# Designing a nanobody against a DUF4926 protein

The target is a DUF4926 domain-containing protein from *Eikenella corrodens*.

Target sequence: MPYQLLAVVELIRDIPEHHLPAGARGVIVDIYGQDKYEVEFVGENGETLALLALNGQTDFKQPGKLGKAS

Starting nanobody, numbered sequentially along the chain: QVQLVETGGGLVQAGGSLRLSCAASGNRARILALGWFRQAPGKQRELVAAILSSGKLIYADSVKGRFTISRDNTKGSVYLQMNSLKPEDTAVYYCAAVGAENPDDLKLYWGRGTQVTVSS

All structures and binding outcomes here come from computational prediction, not measurement.

## 1. A50Q, S53R and I58G

What would you expect A50Q, S53R and I58G to do to binding? Probably weaken it relative to the starting design, our first reference. These CDR2 positions meet target L6, E40 and L5, respectively. The mutant cannot be placed reliably, but glycine may forfeit the hydrophobic contact with L5, and glutamine may crowd L6.

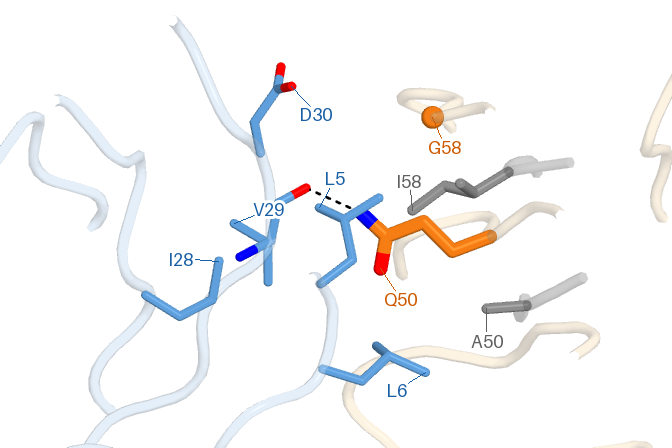
A50Q and I58G near target L5, L6 and V29, with old side chains gray, new ones orange and target residues blue. Only one of the repeated predictions is pictured each time, with dashes for its possible hydrogen bonds; some don't hold up in repeat predictions, and the text doesn't count them.

## 2. A50K, P103W and L106D

Would A50K, P103W and L106D make the nanobody bind any differently? Yes, more weakly, the prediction says, and its position is uncertain. In CDR3, P103 rests against target G43 and E44, and L106 against V8, R25 and G26. Tryptophan may be too bulky, while the other changes put charges beside hydrophobic target L6 and V8.

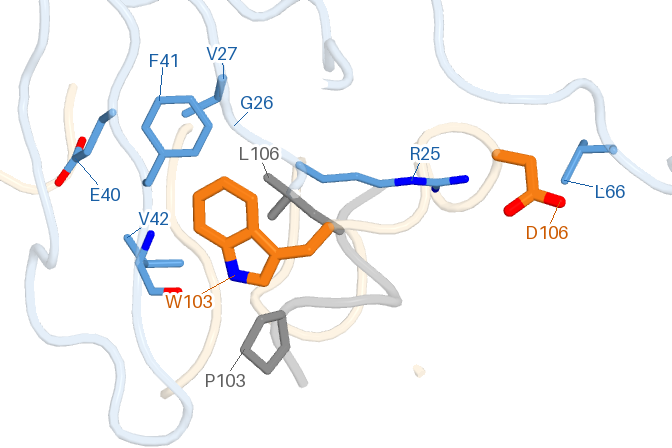
P103W and L106D overlaid on the reference pose, near target R25, G26 and V42.

## 3. R30G, I58S and L108M

Do R30G, I58S and L108M add up to a gain in binding? No, the predicted effect is about neutral, so the reference stays. In CDR1, R30 lies against target N45 and G46, while I58 touches target L5, and L108 grazes L6 and V8. Those side chains may be dispensable, though the mutant's placement is too uncertain to say.

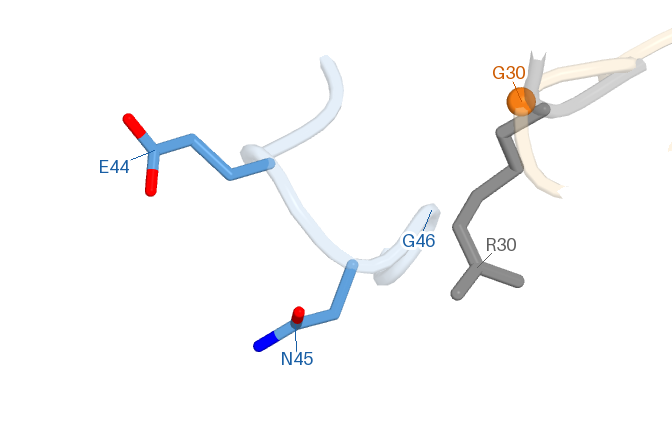
R30G beside target E44, N45 and G46.

## 4. L32G, V98I and D104E

Do L32G, V98I and D104E loosen the nanobody's hold? Yes, the predicted hold is reduced, and no dependable pose emerges. Glycine removes the side chain covering target V42, and isoleucine may overfill the space by target L6 and V27. D104 only brushes target R25.

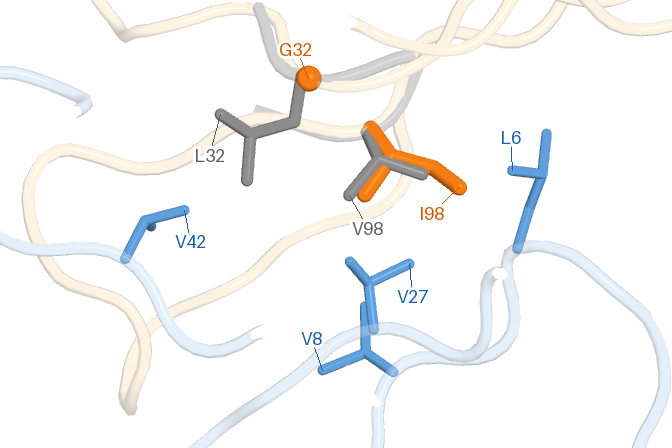
V98I and L32G overlaid on the reference pose, near target L6, V27 and V42.

## 5. N102G, D104L and L106V

Do N102G, D104L and L106V make the nanobody stick better? Yes, predicted binding improves greatly, and this mutant becomes the reference.

Where aspartate hardly reached the target, L104 nestles against target L20, P21 and A24, and its backbone hydrogen-bonds with the backbones of R25 and V42. A nonpolar side chain plausibly suits this patch better than a charge. G102 now skims target V42, G43 and E44, and its flexibility may help the loop settle.

V106 keeps leucine's neighbors but loses its backbone hydrogen bond to target R25. In the nanobody's framework, R45 and L47 gain backbone hydrogen bonds to target Q4. Since the changes arrive together, none can take sole credit.

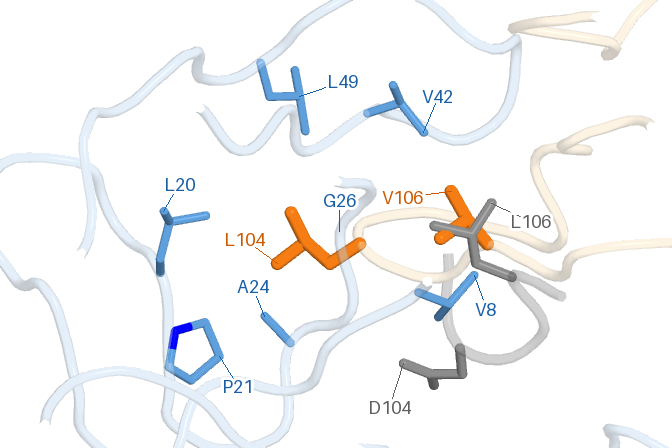
L106V and D104L near target V8, L20, P21 and A24.

## 6. L32T, L104G and K107D

What happens to binding with L32T, L104G and K107D? It probably deteriorates sharply. T32 still touches target V42 and G46, and D107 now meets target K68. G104 keeps the backbone hydrogen bonds but leaves target L20, P21 and A24 uncovered, suggesting that those bonds alone are not enough.

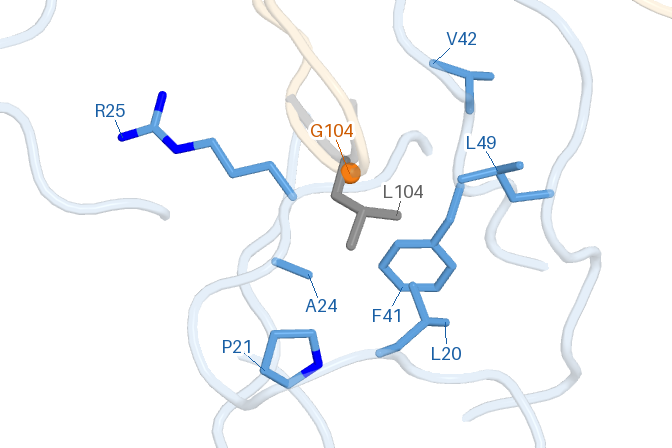
L104G beside target L20, P21, A24 and R25.

## 7. G102N, L104M and L108W

How should G102N, L104M and L108W affect binding? They probably weaken it greatly, and the pose shifts. N102 has no stable contact, and M104 sits by target G23 and A24, without the backbone bonds to R25 and V42. W108 hydrogen-bonds to the backbone of target L6, but the framework loses its bonds to Q4 and F37's contact with L6.

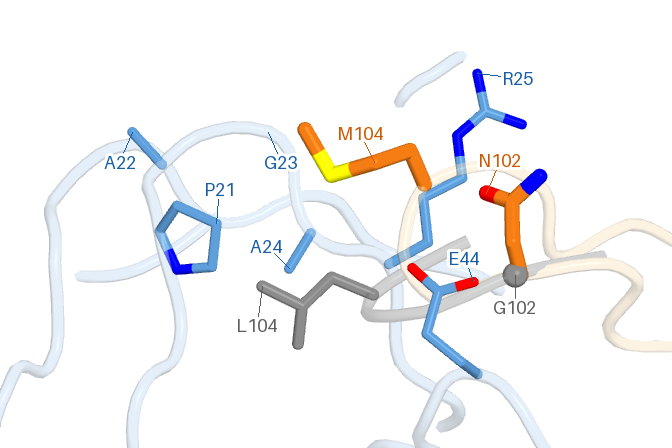
L104M and G102N near target P21, G23 and A24, with the old binder overlaid on the new pose.

## 8. G102L, L104H and V106A

Would binding differ with G102L, L104H and V106A? Yes, it is predicted to be far weaker, with no trustworthy pose. Leucine may restrict the loop, histidine brings polarity to target L20 and P21, and alanine offers less surface to target V8.

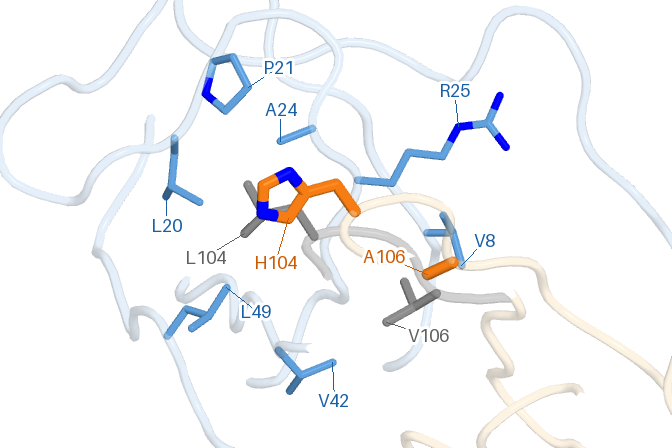
L104H and V106A near target V8, L20 and P21.

## 9. L52I, L104Y and L108E

Is the mutant with L52I, L104Y and L108E a stronger binder? No, it is predicted to lose binding. I52 still touches target V29. Y104 keeps leucine's contacts, reaches target L49 and hydrogen-bonds to the backbone of H19, while E108 bonds to the backbone of target V8. Framework L47 loses its bond to target Q4, but the contacts do not clearly explain the decline.

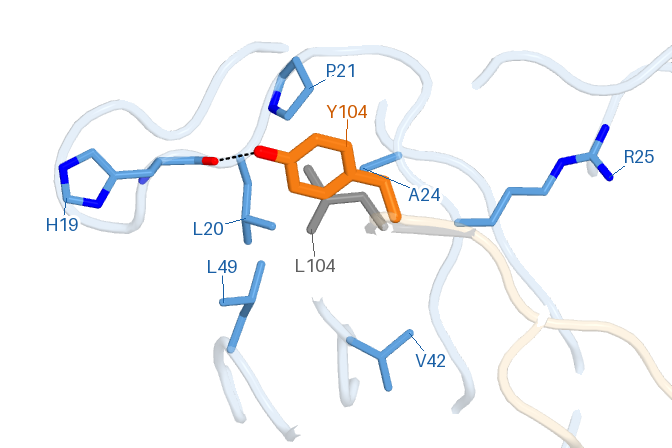
L104Y among target H19, L20, P21 and L49.

## 10. S53N, G102L and P103N

Do S53N, G102L and P103N reduce the nanobody's grip? Yes, severely in the prediction, which leaves the pose unresolved. S53 lies near target E40, while G102 and P103 run past E44. Replacing both a flexible glycine and a rigid proline may reshape the loop leading into L104.

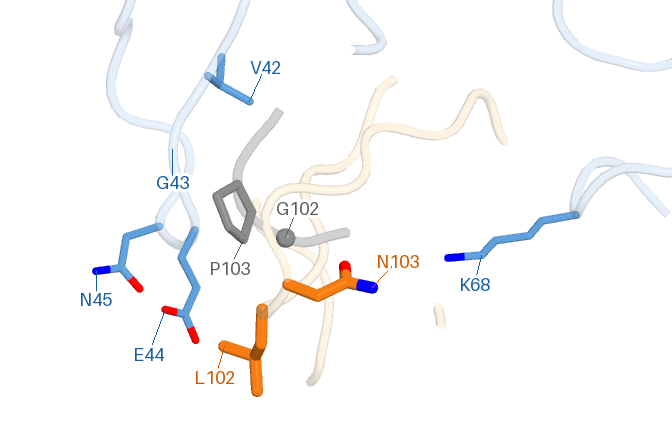
P103N and G102L overlaid on the reference pose, near target G43 and E44.

## 11. R30K, I58L and G102N

Does the nanobody stick better with R30K, I58L and G102N? No, predicted binding is much worse. K30 meets target N45, L58 trades target L5 for V29, and N102 again finds no lasting partner. Despite added CDR3 backbone bonds to target R25, nanobody K56 loses its salt bridge to target D30, L47 its bond to Q4, and V98 its contact with L6.

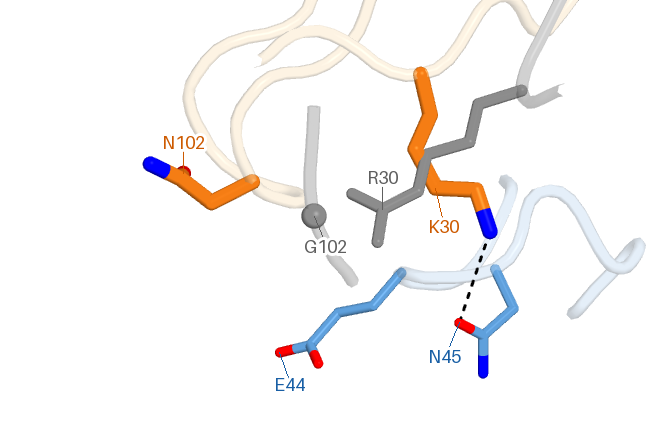
R30K and G102N near target E44 and N45.

## 12. R30K, P103R and V106E

What do R30K, P103R and V106E mean for binding? It probably falls steeply. K30 touches target N45 and G46, and R103 extends to G43 and L49. E106 hydrogen-bonds to the backbone of target V27 but abandons V8 and R25, and L104 loses target P21. The charged replacements may unseat CDR3 from its hydrophobic contacts.

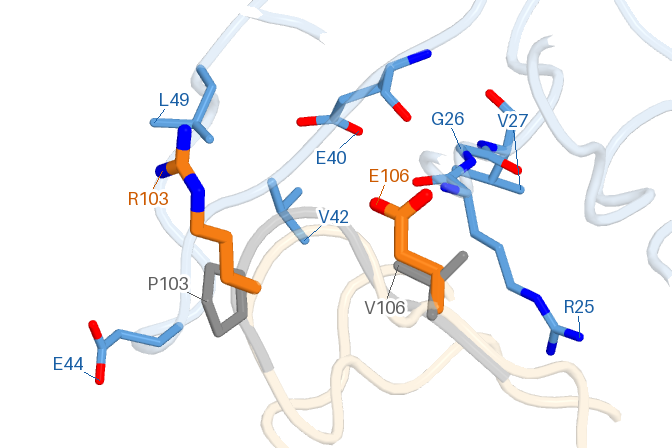
V106E and P103R near target V27, E44 and L49.

## 13. L32Y, L104F and K107R

What would you expect from L32Y, L104F and K107R? Probably much weaker binding. Y32 spreads across target V27, V29 and V42 and hydrogen-bonds to E40. F104 covers leucine's patch but loses the backbone bond to target V42, and R107 sits near the similarly charged target R25. Nanobody K56, I58 and V98 lose their contacts with target D30, L5 and L6, perhaps because the rings prevent a close fit.

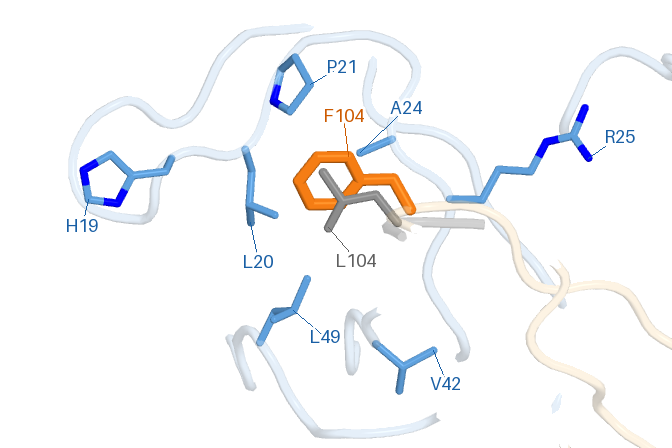
L104F among target L20, P21, A24 and L49.

## 14. R30A, I58K and A100L

Would R30A, I58K and A100L alter binding? Yes, it is predicted to be stronger, making this the new reference.

K58 still touches target L5 and takes over the salt bridge to target D30 from nanobody K56. Lysine seems suited to both jobs, with its hydrocarbon stem and charged tip. L100 rests against target N45, where alanine only grazed nearby residues, and A30 gives up arginine's faint contacts.

Nanobody S53 also gains a hydrogen bond to target E40, F37 reaches Q4, and L104 reaches L49. The individual contributions cannot be separated.

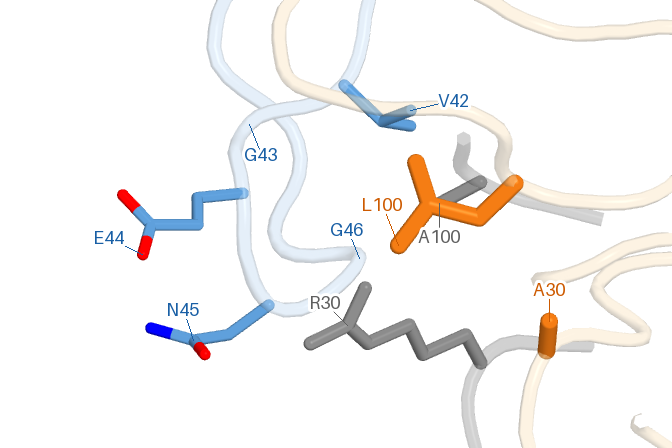
A100L and R30A near target E44, N45 and G46.

## 15. G35Y, L104I and V106K

Do G35Y, L104I and V106K bring a gain in binding? No, they bring a large predicted loss and no reliable pose. Tyrosine may not fit where G35 approaches target L6. Isoleucine's branching could disturb the fit at target L20 and P21, and lysine puts a positive charge near target R25.

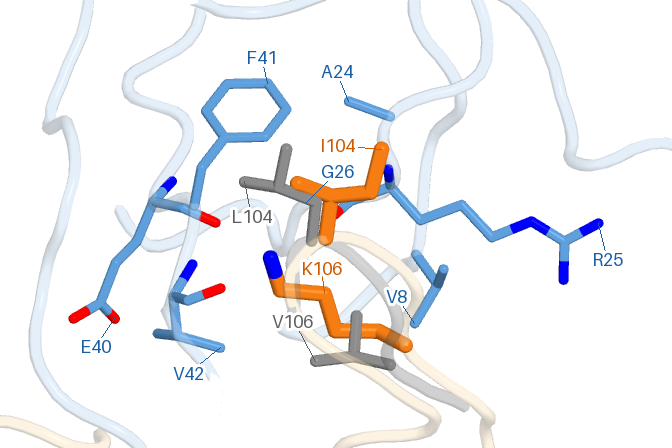
L104I and V106K overlaid on the reference pose, near target V8, A24 and R25.

## 16. L32A, G35R and P103L

Do L32A, G35R and P103L weaken the hold? Yes, the predicted hold is greatly reduced, and the placement is uncertain. Alanine offers less to target V42, arginine may crowd target L6, and leucine removes proline's constraint beside target G43 and E44.

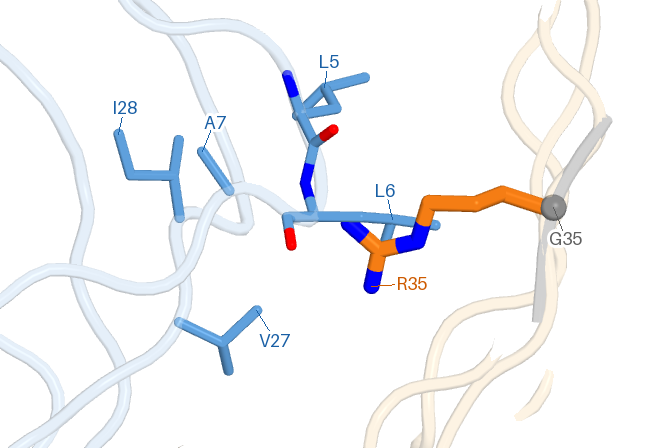
G35R overlaid on the reference pose, near target L5, L6 and V27.

## What this target wants

The best design is mutant 14, which carries R30A, I58K, A100L, N102G, D104L and L106V. Its interface is confidently modelled, and it is predicted to bind far better than the start.

Final sequence: QVQLVETGGGLVQAGGSLRLSCAASGNRAAILALGWFRQAPGKQRELVAAILSSGKLKYADSVKGRFTISRDNTKGSVYLQMNSLKPEDTAVYYCAAVGLEGPLDVKLYWGRGTQVTVSS

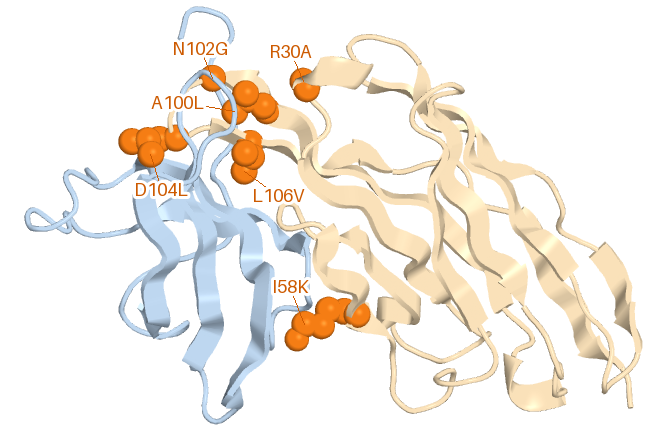
The final complex, with the target pale blue, the nanobody pale orange and the changed side chains as orange spheres.

Every mutant combines several changes, so preferences at single positions are inferences. The predictions favor a closely fitting, largely nonpolar CDR3. Leucine at 104 covers target L20, P21, A24 and L49, with backbone bonds to R25 and V42. Glycine at 102 and proline at 103 lead into it, valine at 106 covers target V8, and leucine at 100 meets target N45.

Around that loop, they favor hydrophobic side chains at nanobody 32 for target V42, at 52 for V29, and at 98 for L6 and V27. Lysine at 58 pairs with target D30, serine at 53 bonds to E40, and framework F37, R45 and L47 hold the target's Q4 to L6 stretch. Nanobody position 30 appears to need no long side chain.

The predictions argue against bulk at nanobody 35 or 50, charge at 106, and replacing G102, P103 or L104. Extra hydrogen bonds or larger rings do not appear to pay when established contacts are lost.